Substitutions in an antibody Fv against a PaaX-like protein

The target was the transcriptional repressor PaaX-like central Cas2-like domain-containing protein from the Parcubacteria group, or possibly one domain of it.

Target sequence: MLYRIDEIQLKKPTIWDKKWRLIMFDIPHNKKASRDALRAKLRQLDFYPLQKSVFVTPYPCEDEIDFIGSVFGVRSHILILSLPTFSEDGTWQNYFNLKKL

Starting Fv: VH: QVQLVQSGAEVRKPGASVKVSCKASGDTNSVVIYSWVRQAPGQGLEWMGGIFPTKNKTNYAQAFQGRVTITANESTSTAYMELSSLRSEDTAIYYCARQDILEPGKVYWGAGTLVTVSS VL: DIQMTQSPSTLSASIGDRVTITCRASEGIYNELAWYQQKPGKAPKLLIYKASTLQSGAPSRFSGSGSGTDFTLTISSLQPDDFATYYCQQDDVRRPTFGGGTKLEIK

Predicted starting complex, target first:
């Protein structure tokens, strides 16, 4: 089944795997419209914006990012990095409502 | 606290190459980009390129594309910049900078390396 | 690449003056702007990041404002130590660009 770009959503597992997914991109200026569309889509999918070209989510997202990047023609400019949790990530955990007893 | 120590001053003739090193010491366990920025005498700061060592991914300013090569060795916390086909206008101080991707205020600079290109 | 236009290129002011330096980006950069101070013979020193966040250890007389394309660095009461050149930078970690600089001369 093919995804539609306007219907894509992240799966949000009930148990967090204690990993952050960092989405980092360097899209050339001649693809500015695609870059702006990518940013808008990432915000629509509730990625947390660290910087204008760096976004984070606690959720697995490689398939979704592959699809979005292919639709906008910029997949080769996108890096995905998996990071463990760290002591200063409290703001991110609060944003995603991940702090549980 | 991170400190960046750069290699010493260099003198070259036009047409030659130069390689400058930048070694980070202190707490080096972070997600970082090393950047190279030069400053010609009396001129402003010019970003040349950078490297994300974790993915071995480089970006170069268009003006330096084809002449600059930036590399890094994570095991030694050292970044390198090599500039080829040197011209007299490449005479400048070459700075390295190390920026934490997760914490923008964590930026560290080396003291600079003077490269003089003269015939 | 994003062009950063800084003005003025040179500014003369007296100790105690309020000084203002401006920076304009060629396209919107949200708040992704840093201000650096550089003294002769020294590496640049970060003063402000995220347009308005003062770097730890930087004097409180420095402040930054702006978003989008127009940004301002303000020194509320100029001190002798503030003689330097100031640079704005859009600080995209992958492809940053600097403004042309403002040389602040104390008269």
């Amino acid at each position: 089944m093919l995804y539609r770009i306007d219907e894509i959503q992240l799966k949000k597992p009930t148990i967090w795997d204690k990993k952050w997914r960092l989405i980092m991109f360097d899209i050339p200026h001649n693809k500015k419209a695609s870059r702006d569309a990518l940013r808008a889509k990432l915000r629509q999918l509730d990625f947390y914006p660290l910087q204008k070209s760096v976004f984070v989510t606690p959720y697995p997202c490689e398939d979704e990012i592959d699809f979005i990047g292919s639709v906008f023609g910029v997949r080769s400019h996108i890096l995905i990095l998996s990071l463990p949790t760290f002591s200063e990530d409290g703001t991110w955990q609060n944003y995603f409502n991940l702090k549980k007893l | 606290q991170v400190q960046l120590v750069q290699s010493g001053a260099e003198v070259r003739k036009p047409g030659a190459s130069v390689k400058v090193s930048c070694k980070a010491s202190g707490d080096t366990n972070s997600v970082v980009i090393y950047s190279w920025v030069r400053q010609a005498p009396g001129q402003g700061l010019e970003w040349m390129g950078g490297i994300f060592p974790t993915k071995n991914k480089t970006n170069y300013a268009q003006a330096f594309q084809g002449r600059v090569t930036i590399t890094a060795n994570e095991s030694t916390s050292t970044a390198y910049m090599e500039l080829s086909s040197l011209r007299s206008e490449d005479t400048a101080i070459y700075y390295c900078a190390r920026q934490d991707i997760l914490e923008p205020g964590k930026v560290y600079w080396g003291a600079g390396t003077l490269v003089t290109v003269s015939s | 690449d994003i062009q950063m236009t800084q003005s003025p290129s040179t500014l003369s002011a007296s100790i105690g003056d309020r000084v203002t330096i401006t920076c304009r980006a060629s396209e919107g950069i949200y708040n992704e702007l840093a201000w650096y101070q550089q003294k002769p013979g020294k590496a640049p020193k970060l003063l402000i990041y995220k347009a308005s966040t003062l770097q730890s250890g930087a004097p409180s007389r420095f402040s930054g404002s702006g978003s989008g394309t127009d940004f301002t660095l303000t020194i509320s009461s100029l001190q002798p130590d503030d003689f330097a050149t100031y640079y704005c930078q859009q600080d995209d970690v992958r492809r940053p660009t600097f403004g042309g600089g403002t040389k602040l001369e104390i008269k």

The prefixes H: and L: mark the antibody's heavy and light chains, and residues without a prefix belong to the target. Numbering is sequential along each chain.

The site combined a hydrophobic patch on the target's strands (Leu22, Met24, Val54, Leu79, Leu81 and Leu83) with a polar region formed by Gln51 and the loop residues Asp26, Lys52 and Ser53. The helical residues Lys32, Arg35, Arg39 and Arg43 added positive charge. In the starting model, the heavy chain covered most of the hydrophobic patch, while the light chain mainly met polar and charged residues.

All structures and outcomes here were computed, and none was measured in an experiment. Each mutant was made from and compared with the parent sequence, meaning the best design up to that point.

1. H:T54V/L:E32W probably improved binding, according to the prediction. In CDR-L1, L:Glu32 had touched Gln51 and Lys52 and hydrogen-bonded to the Lys52 backbone. Tryptophan gave up that bond but spread its ring across Leu50 as well. In CDR-H2, valine kept threonine's contact with Leu81 while replacing a hydroxyl with a methyl group. Hydrogen bonds appeared from the H:Asp100 backbone to Gln51 and from L:Asp92 to Ser53, while Lys52 lost its contact with L:Tyr30 and its bond to L:Gln90. Broader nonpolar packing may explain the gain, though neither substitution was tested alone. Both entered the parent sequence.

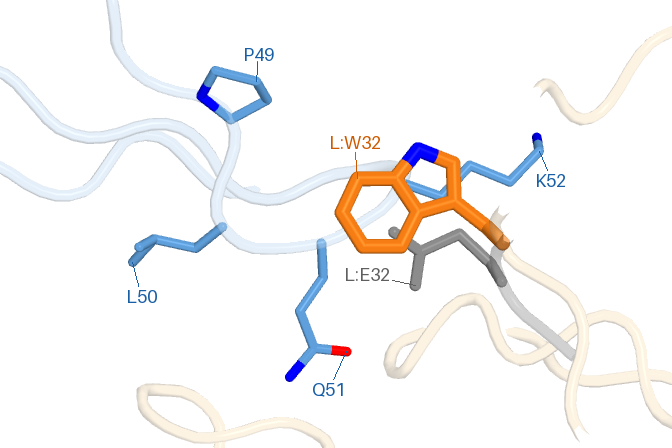
L:E32W beside Pro49, Leu50, Gln51 and Lys52, with the old side chain in gray, the new one in orange and target residues in blue. In every panel, a dashed line is a polar contact in that particular model; the text counts only contacts that most of the models share.

2. Following H:L102I/L:W32E, the modelled complex showed greatly impaired binding. H:Leu102 in CDR-H3 had nestled among Leu22, Leu83, Phe86 and Trp92. Isoleucine, which branches closer to the backbone, reached only the two aromatic residues. Restoring L:Glu32 recovered the bond to the Lys52 backbone but sacrificed the packing against Leu50. Both substitutions thus reduced hydrophobic contact, a plausible cause of the loss, and neither was kept.

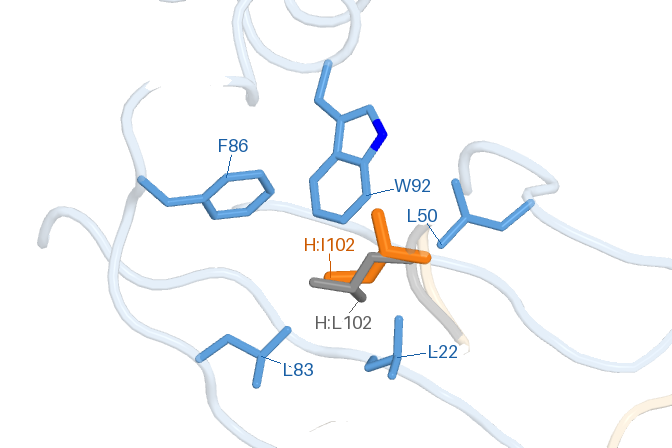
H:L102I with target residues Leu22, Leu50, Leu83, Phe86 and Trp92.

3. The L:D92P/L:R95Y mutant was predicted to bind far less tightly than the parent sequence. In CDR-L3, L:Asp92 had rested against Lys52 and hydrogen-bonded to Ser53, while L:Arg95 had formed a salt bridge with Asp26. The mutant could not be placed reliably on the target, so its contacts were unknown. Removing both charges may have spoiled the match to this polar region, and proline could also have distorted the loop.

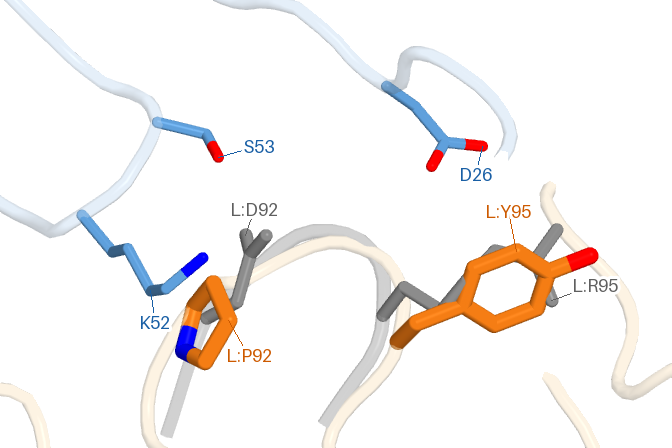
L:D92P/L:R95Y laid onto the parent's pose, near Asp26, Lys52 and Ser53.

4. L:D92E/L:R95K probably impaired binding severely, as modelled. Both charges were preserved this time, yet no dependable binding pose emerged. Glutamate is longer than aspartate, and lysine lacks arginine's flat guanidinium group. The result suggested that the bond to Ser53, the bridge to Asp26, or both depended on side-chain geometry as well as charge.

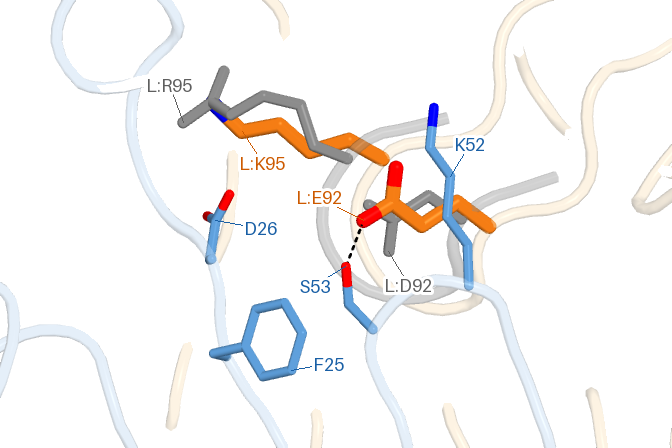
L:D92E/L:R95K with target residues Phe25, Asp26, Lys52 and Ser53.

5. After L:E27M, the complex showed weaker predicted binding. L:Glu27 in CDR-L1 had touched Lys32 and formed a salt bridge with Arg35, although it also lay near the negatively charged Asp36. Methionine contacted His29 and Lys32 but could not pair with Arg35. The salt bridge was apparently worth more than the new packing and any relief from repulsion, and glutamate stayed.

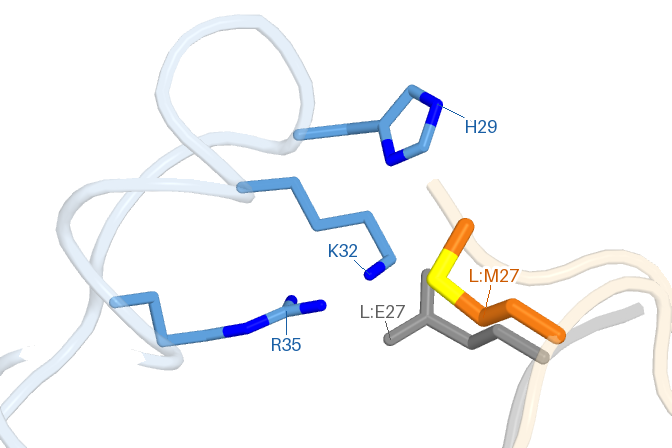
L:E27M with target residues His29, Lys32 and Arg35.

6. The H:L102W/L:V93L mutant was expected to hold the target much less tightly than the parent sequence. H:Leu102 had occupied the hydrophobic pocket around Leu22 and Trp92, and L:Val93 in CDR-L3 had touched Gln51. The mutant's position on the target was too uncertain to show new contacts. Tryptophan may have been too bulky for the pocket, though the longer light-chain residue could have contributed.

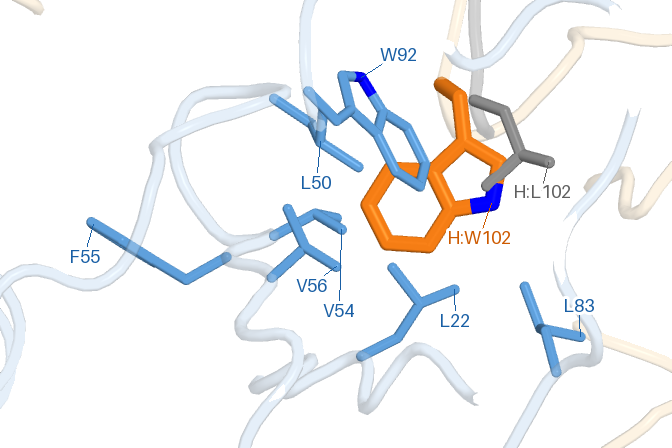
H:L102W laid onto the parent's pose, among target residues including Leu22, Leu50, Val54, Leu83 and Trp92.

7. H:Y34F/H:I101V probably strengthened binding, by the calculation. Neither tyrosine nor phenylalanine at the CDR-H1 position made lasting contact with the target. In CDR-H3, the smaller valine preserved isoleucine's packing against Met24 and target Val54, along with its backbone hydrogen bond to Gln51. Elsewhere, H:Phe52 gained contact with Leu79, and H:Val31 drew back from Leu83. These small shifts did not clearly explain the gain or show which substitution caused it. Both were carried forward.

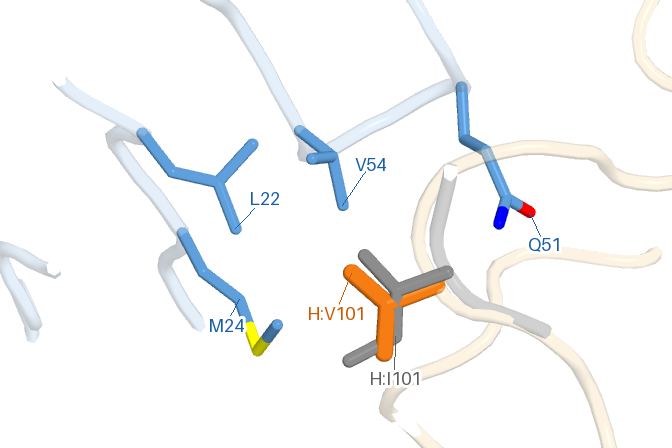
H:I101V with target residues Leu22, Met24, Gln51 and Val54.

8. Following H:P104E/L:D92S, computed binding fell sharply. H:Pro104 in CDR-H3 had leaned on Gln51, and L:Asp92 had engaged Lys52 and Ser53. No trustworthy arrangement of the mutant complex was found. Replacing proline may have loosened the heavy-chain loop, while serine removed a negative charge beside Lys52, and either could have been costly.

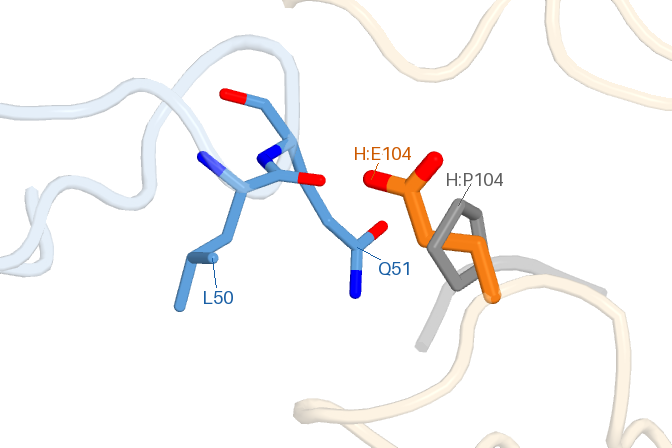
H:P104E laid onto the parent's pose, near Leu50 and Gln51.

9. The L:I29L/L:D92S mutant bound far less tightly than the parent sequence in the prediction. L:Ile29 in CDR-L1 and L:Asp92 had both lain against Lys52, and the mutant again had no well-defined pose. Because L:D92S was shared with the previous mutant, suspicion fell on the loss of aspartate, although the altered branching of L:Leu29 could not be excluded.

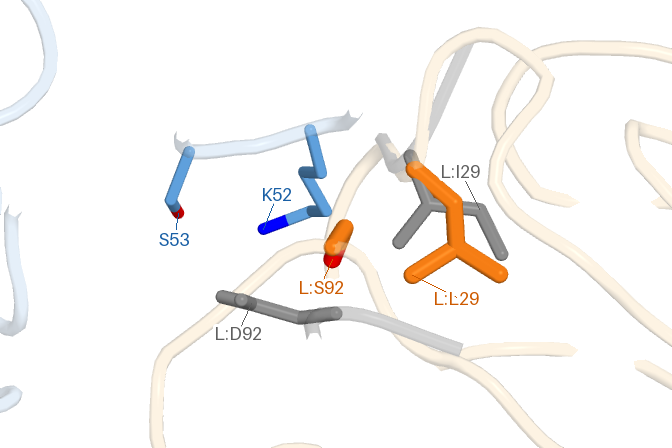
L:I29L/L:D92S laid onto the parent's pose, near Lys52 and Ser53.

10. H:V54K probably made little difference to binding, as computed. Lysine touched Leu81 as valine had, presumably through the hydrocarbon part of its side chain, while neighboring H:Lys55 lost a hydrogen bond to the Ile80 backbone. This CDR-H2 position seemed to tolerate quite different side chains. With no gain, valine remained in the parent sequence.

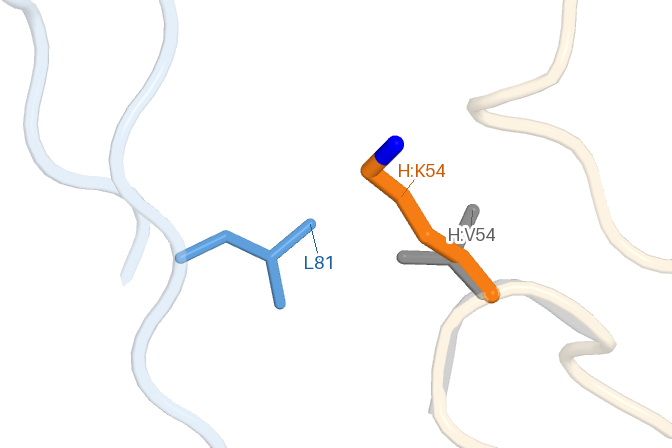
H:V54K beside target residue Leu81.

11. With H:L102Y, the modelled complex showed much poorer binding. Leucine's contacts with Leu22, Leu83, Phe86 and Trp92 gave way to an uncertain pose. This single substitution isolated the position's importance. Together with the isoleucine and tryptophan mutants, it suggested a pocket that selected for leucine's shape, accommodating neither different branching nor a large ring well.

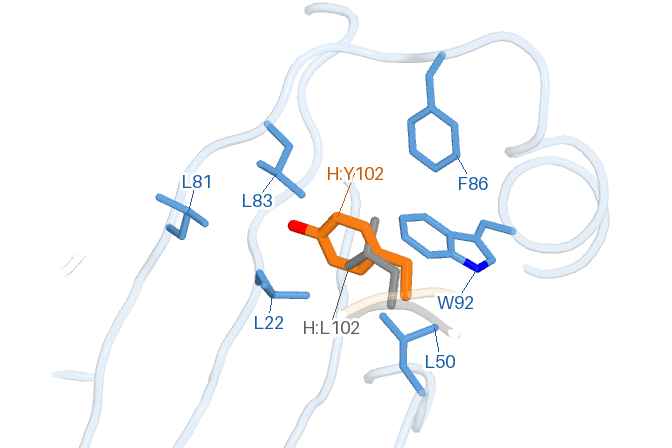
H:L102Y laid onto the parent's pose, among Leu22, Leu50, Leu81, Leu83, Phe86 and Trp92.

12. The H:V31I/L:R94K mutant was predicted to bind much more weakly than the parent sequence. In CDR-H1, valine had only grazed Leu22, Leu81 and Leu83, whereas isoleucine settled against Leu83. In CDR-L3, arginine had spanned Met24 and Asp26, but lysine reached only Asp26. The bond from H:Lys55 to Ile80 also vanished, as it had with little effect in mutant 10. Losing arginine's broad contact was a plausible cause, though not an isolated one.

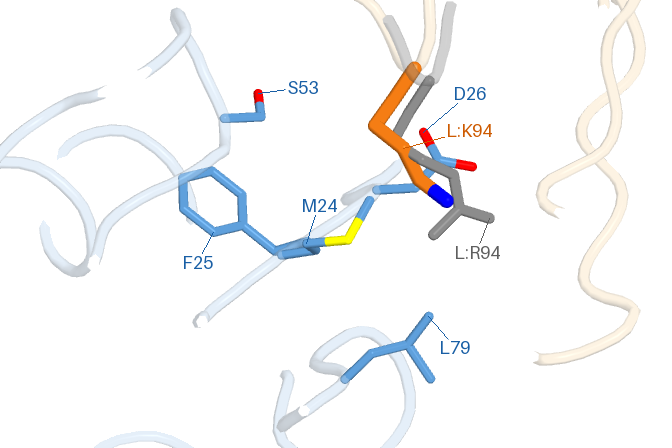
L:R94K with target residues Met24, Phe25, Asp26, Ser53 and Leu79.

13. H:K57G/L:D91E probably weakened binding greatly, according to the model. Glycine removed the CDR-H2 side chain that had lain against Leu79. The CDR-L3 substitution merely traded a glancing contact with Gln51 for one with Lys52. Hydrogen bonds from H:Lys55 to Ile80 and from H:Asp100 to Gln51 were lost too. A new salt bridge between L:Glu27 and Lys32, and contact between L:Trp32 and Pro49, apparently could not compensate.

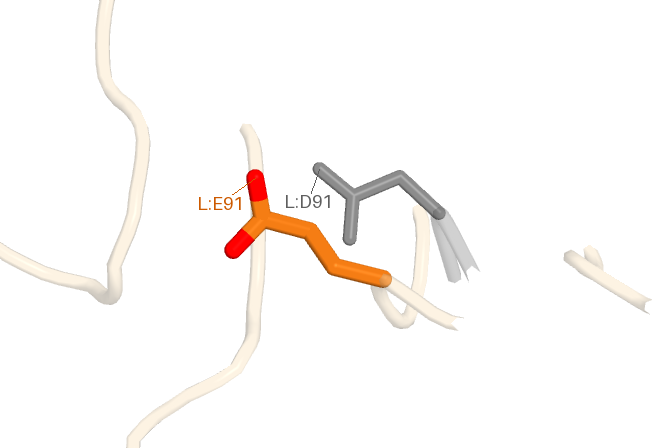
L:D91E, with no target residue near enough to be drawn.

14. Following H:V31G/H:N59T, the complex showed a large drop in predicted binding. H:Val31 had only brushed the hydrophobic patch, but H:Asn59 in CDR-H2 had packed against Asp26 and hydrogen-bonded to it. The mutant's contacts could not be established. The shorter threonine may have failed to reach Asp26, or glycine may have made CDR-H1 too flexible.

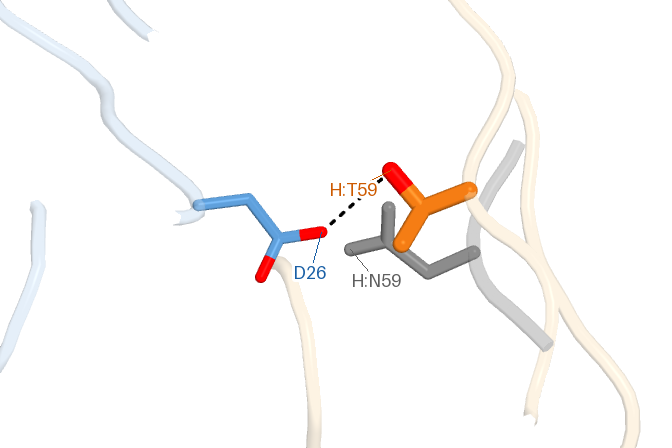
H:N59T beside target residue Asp26.

15. The H:F52M/H:P104S mutant was expected to bind far less tightly than the parent sequence. The ring of H:Phe52 in CDR-H2 had covered Met24 and Leu79, while methionine retained only Met24. Serine scarcely reached Gln51, where proline had packed. Nearby, H:Val54 lost Leu81 and H:Lys55 lost Leu79 and Ile80, although H:Lys55 gained Leu81 and H:Val31 gained Leu83. The ring may have helped organize CDR-H2 on the strands, but its effect could not be separated from proline's.

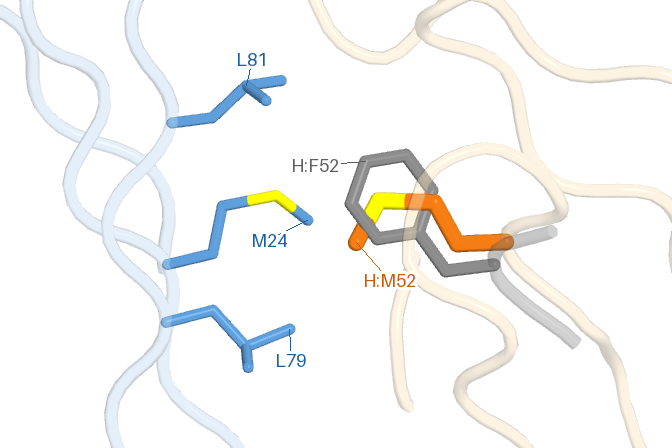
H:F52M with target residues Met24, Leu79 and Leu81.

16. L:Y30E probably improved binding, as modelled. The CDR-L1 tyrosine had made no persistent target contact in the parent sequence, whereas glutamate formed a salt bridge with Arg43. Elsewhere, H:Phe52 shifted from Leu79 to Leu81, and L:Glu27 came near Asp36. The gain most likely came from giving an idle position a charge complementary to the target's basic helical surface. The substitution joined the parent sequence.

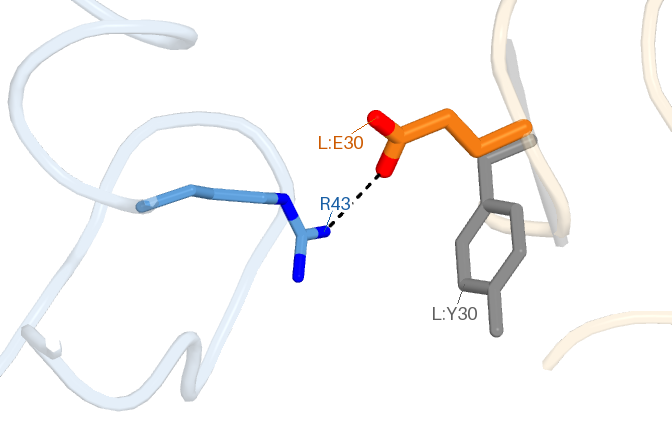
L:Y30E beside target residue Arg43.

17. After L:D91M/L:D92W, computed binding was severely impaired. L:Asp91 had lightly touched Gln51 and Lys52, and L:Asp92 had contacted Lys52 and bonded to Ser53. The mutant found no reliable placement. Two large, mostly nonpolar side chains were presumably poor replacements for acids next to a lysine and a serine.

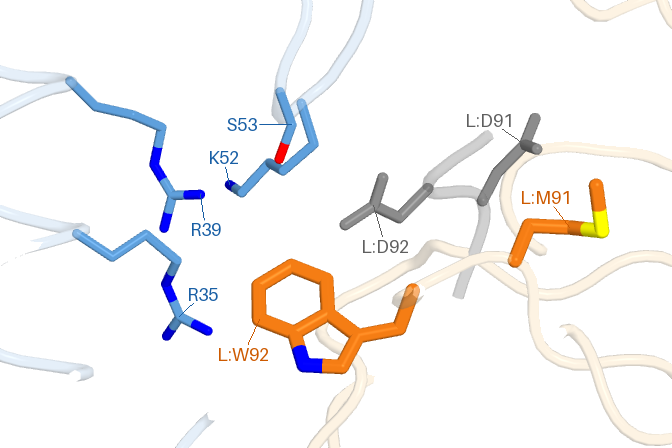
L:D91M/L:D92W with target residues Arg35, Arg39, Lys52 and Ser53.

18. The H:K55R/L:W32D mutant was predicted to grip the target far less tightly than the parent sequence. In CDR-H2, arginine kept the bond to the Ile80 backbone but lost lysine's packing against Leu79 and Leu81. Aspartate touched Gln51 and bonded to the Lys52 backbone, without tryptophan's packing against Leu50 and Lys52. H:Asp100 and H:Val101 lost their backbone bonds to Gln51, and H:Val101 left target Val54. New polar contacts from L:Glu27, L:Lys50 and L:Val93 seemingly did not offset these losses.

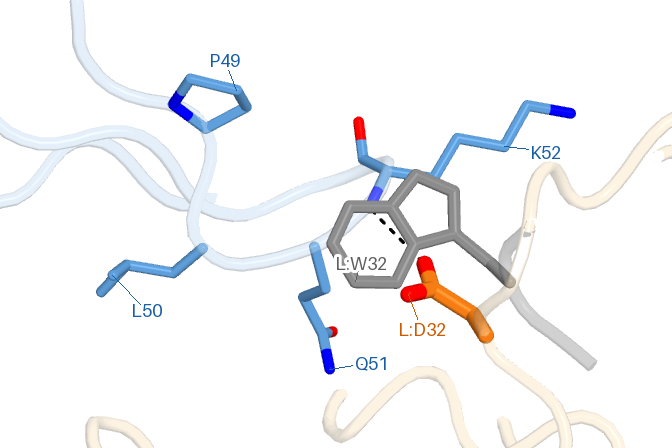
L:W32D with target residues Pro49, Leu50, Gln51 and Lys52.

The best design was mutant 16, which carried H:Y34F/H:T54V/H:I101V and L:Y30E/L:E32W. It was predicted to bind far better than the starting Fv, with a confidently modelled interface.

Final Fv: VH: QVQLVQSGAEVRKPGASVKVSCKASGDTNSVVIFSWVRQAPGQGLEWMGGIFPVKNKTNYAQAFQGRVTITANESTSTAYMELSSLRSEDTAIYYCARQDVLEPGKVYWGAGTLVTVSS VL: DIQMTQSPSTLSASIGDRVTITCRASEGIENWLAWYQQKPGKAPKLLIYKASTLQSGAPSRFSGSGSGTDFTLTISSLQPDDFATYYCQQDDVRRPTFGGGTKLEIK

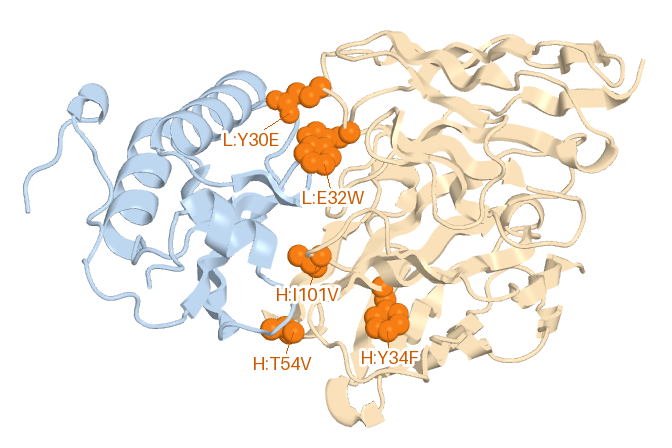
The whole final complex, with the target in pale blue, the binder in pale orange and side chains that differ from the start as orange spheres.

On the hydrophobic patch, the predictions favored closely fitting heavy-chain side chains: H:Leu102 among Leu22, Leu83 and Trp92, H:Val101 and H:Phe52 against Met24, and the long side chains of H:Lys55 and H:Lys57 against Leu79. Heavy-chain position 54 accepted valine or lysine about equally.

In the polar region, they favored the broad ring of L:Trp32 across Leu50, Gln51 and Lys52, with CDR-H3 backbone bonds to Gln51. They also favored keeping L:Asp92 at Lys52 and Ser53, and H:Asn59, L:Arg94 and L:Arg95 around Asp26. The basic helical surface was best matched by two acids, L:Glu27 for Arg35 and L:Glu30 for Arg43.

The predictions disfavored aromatic replacements for H:Leu102, acids in place of L:Trp32, and changes to the charged CDR-L3 residues, even those that preserved charge. The evidence was most direct for H:Leu102, L:Glu27 and L:Glu30, whose positions were tested singly, while the other preferences were inferred from paired substitutions.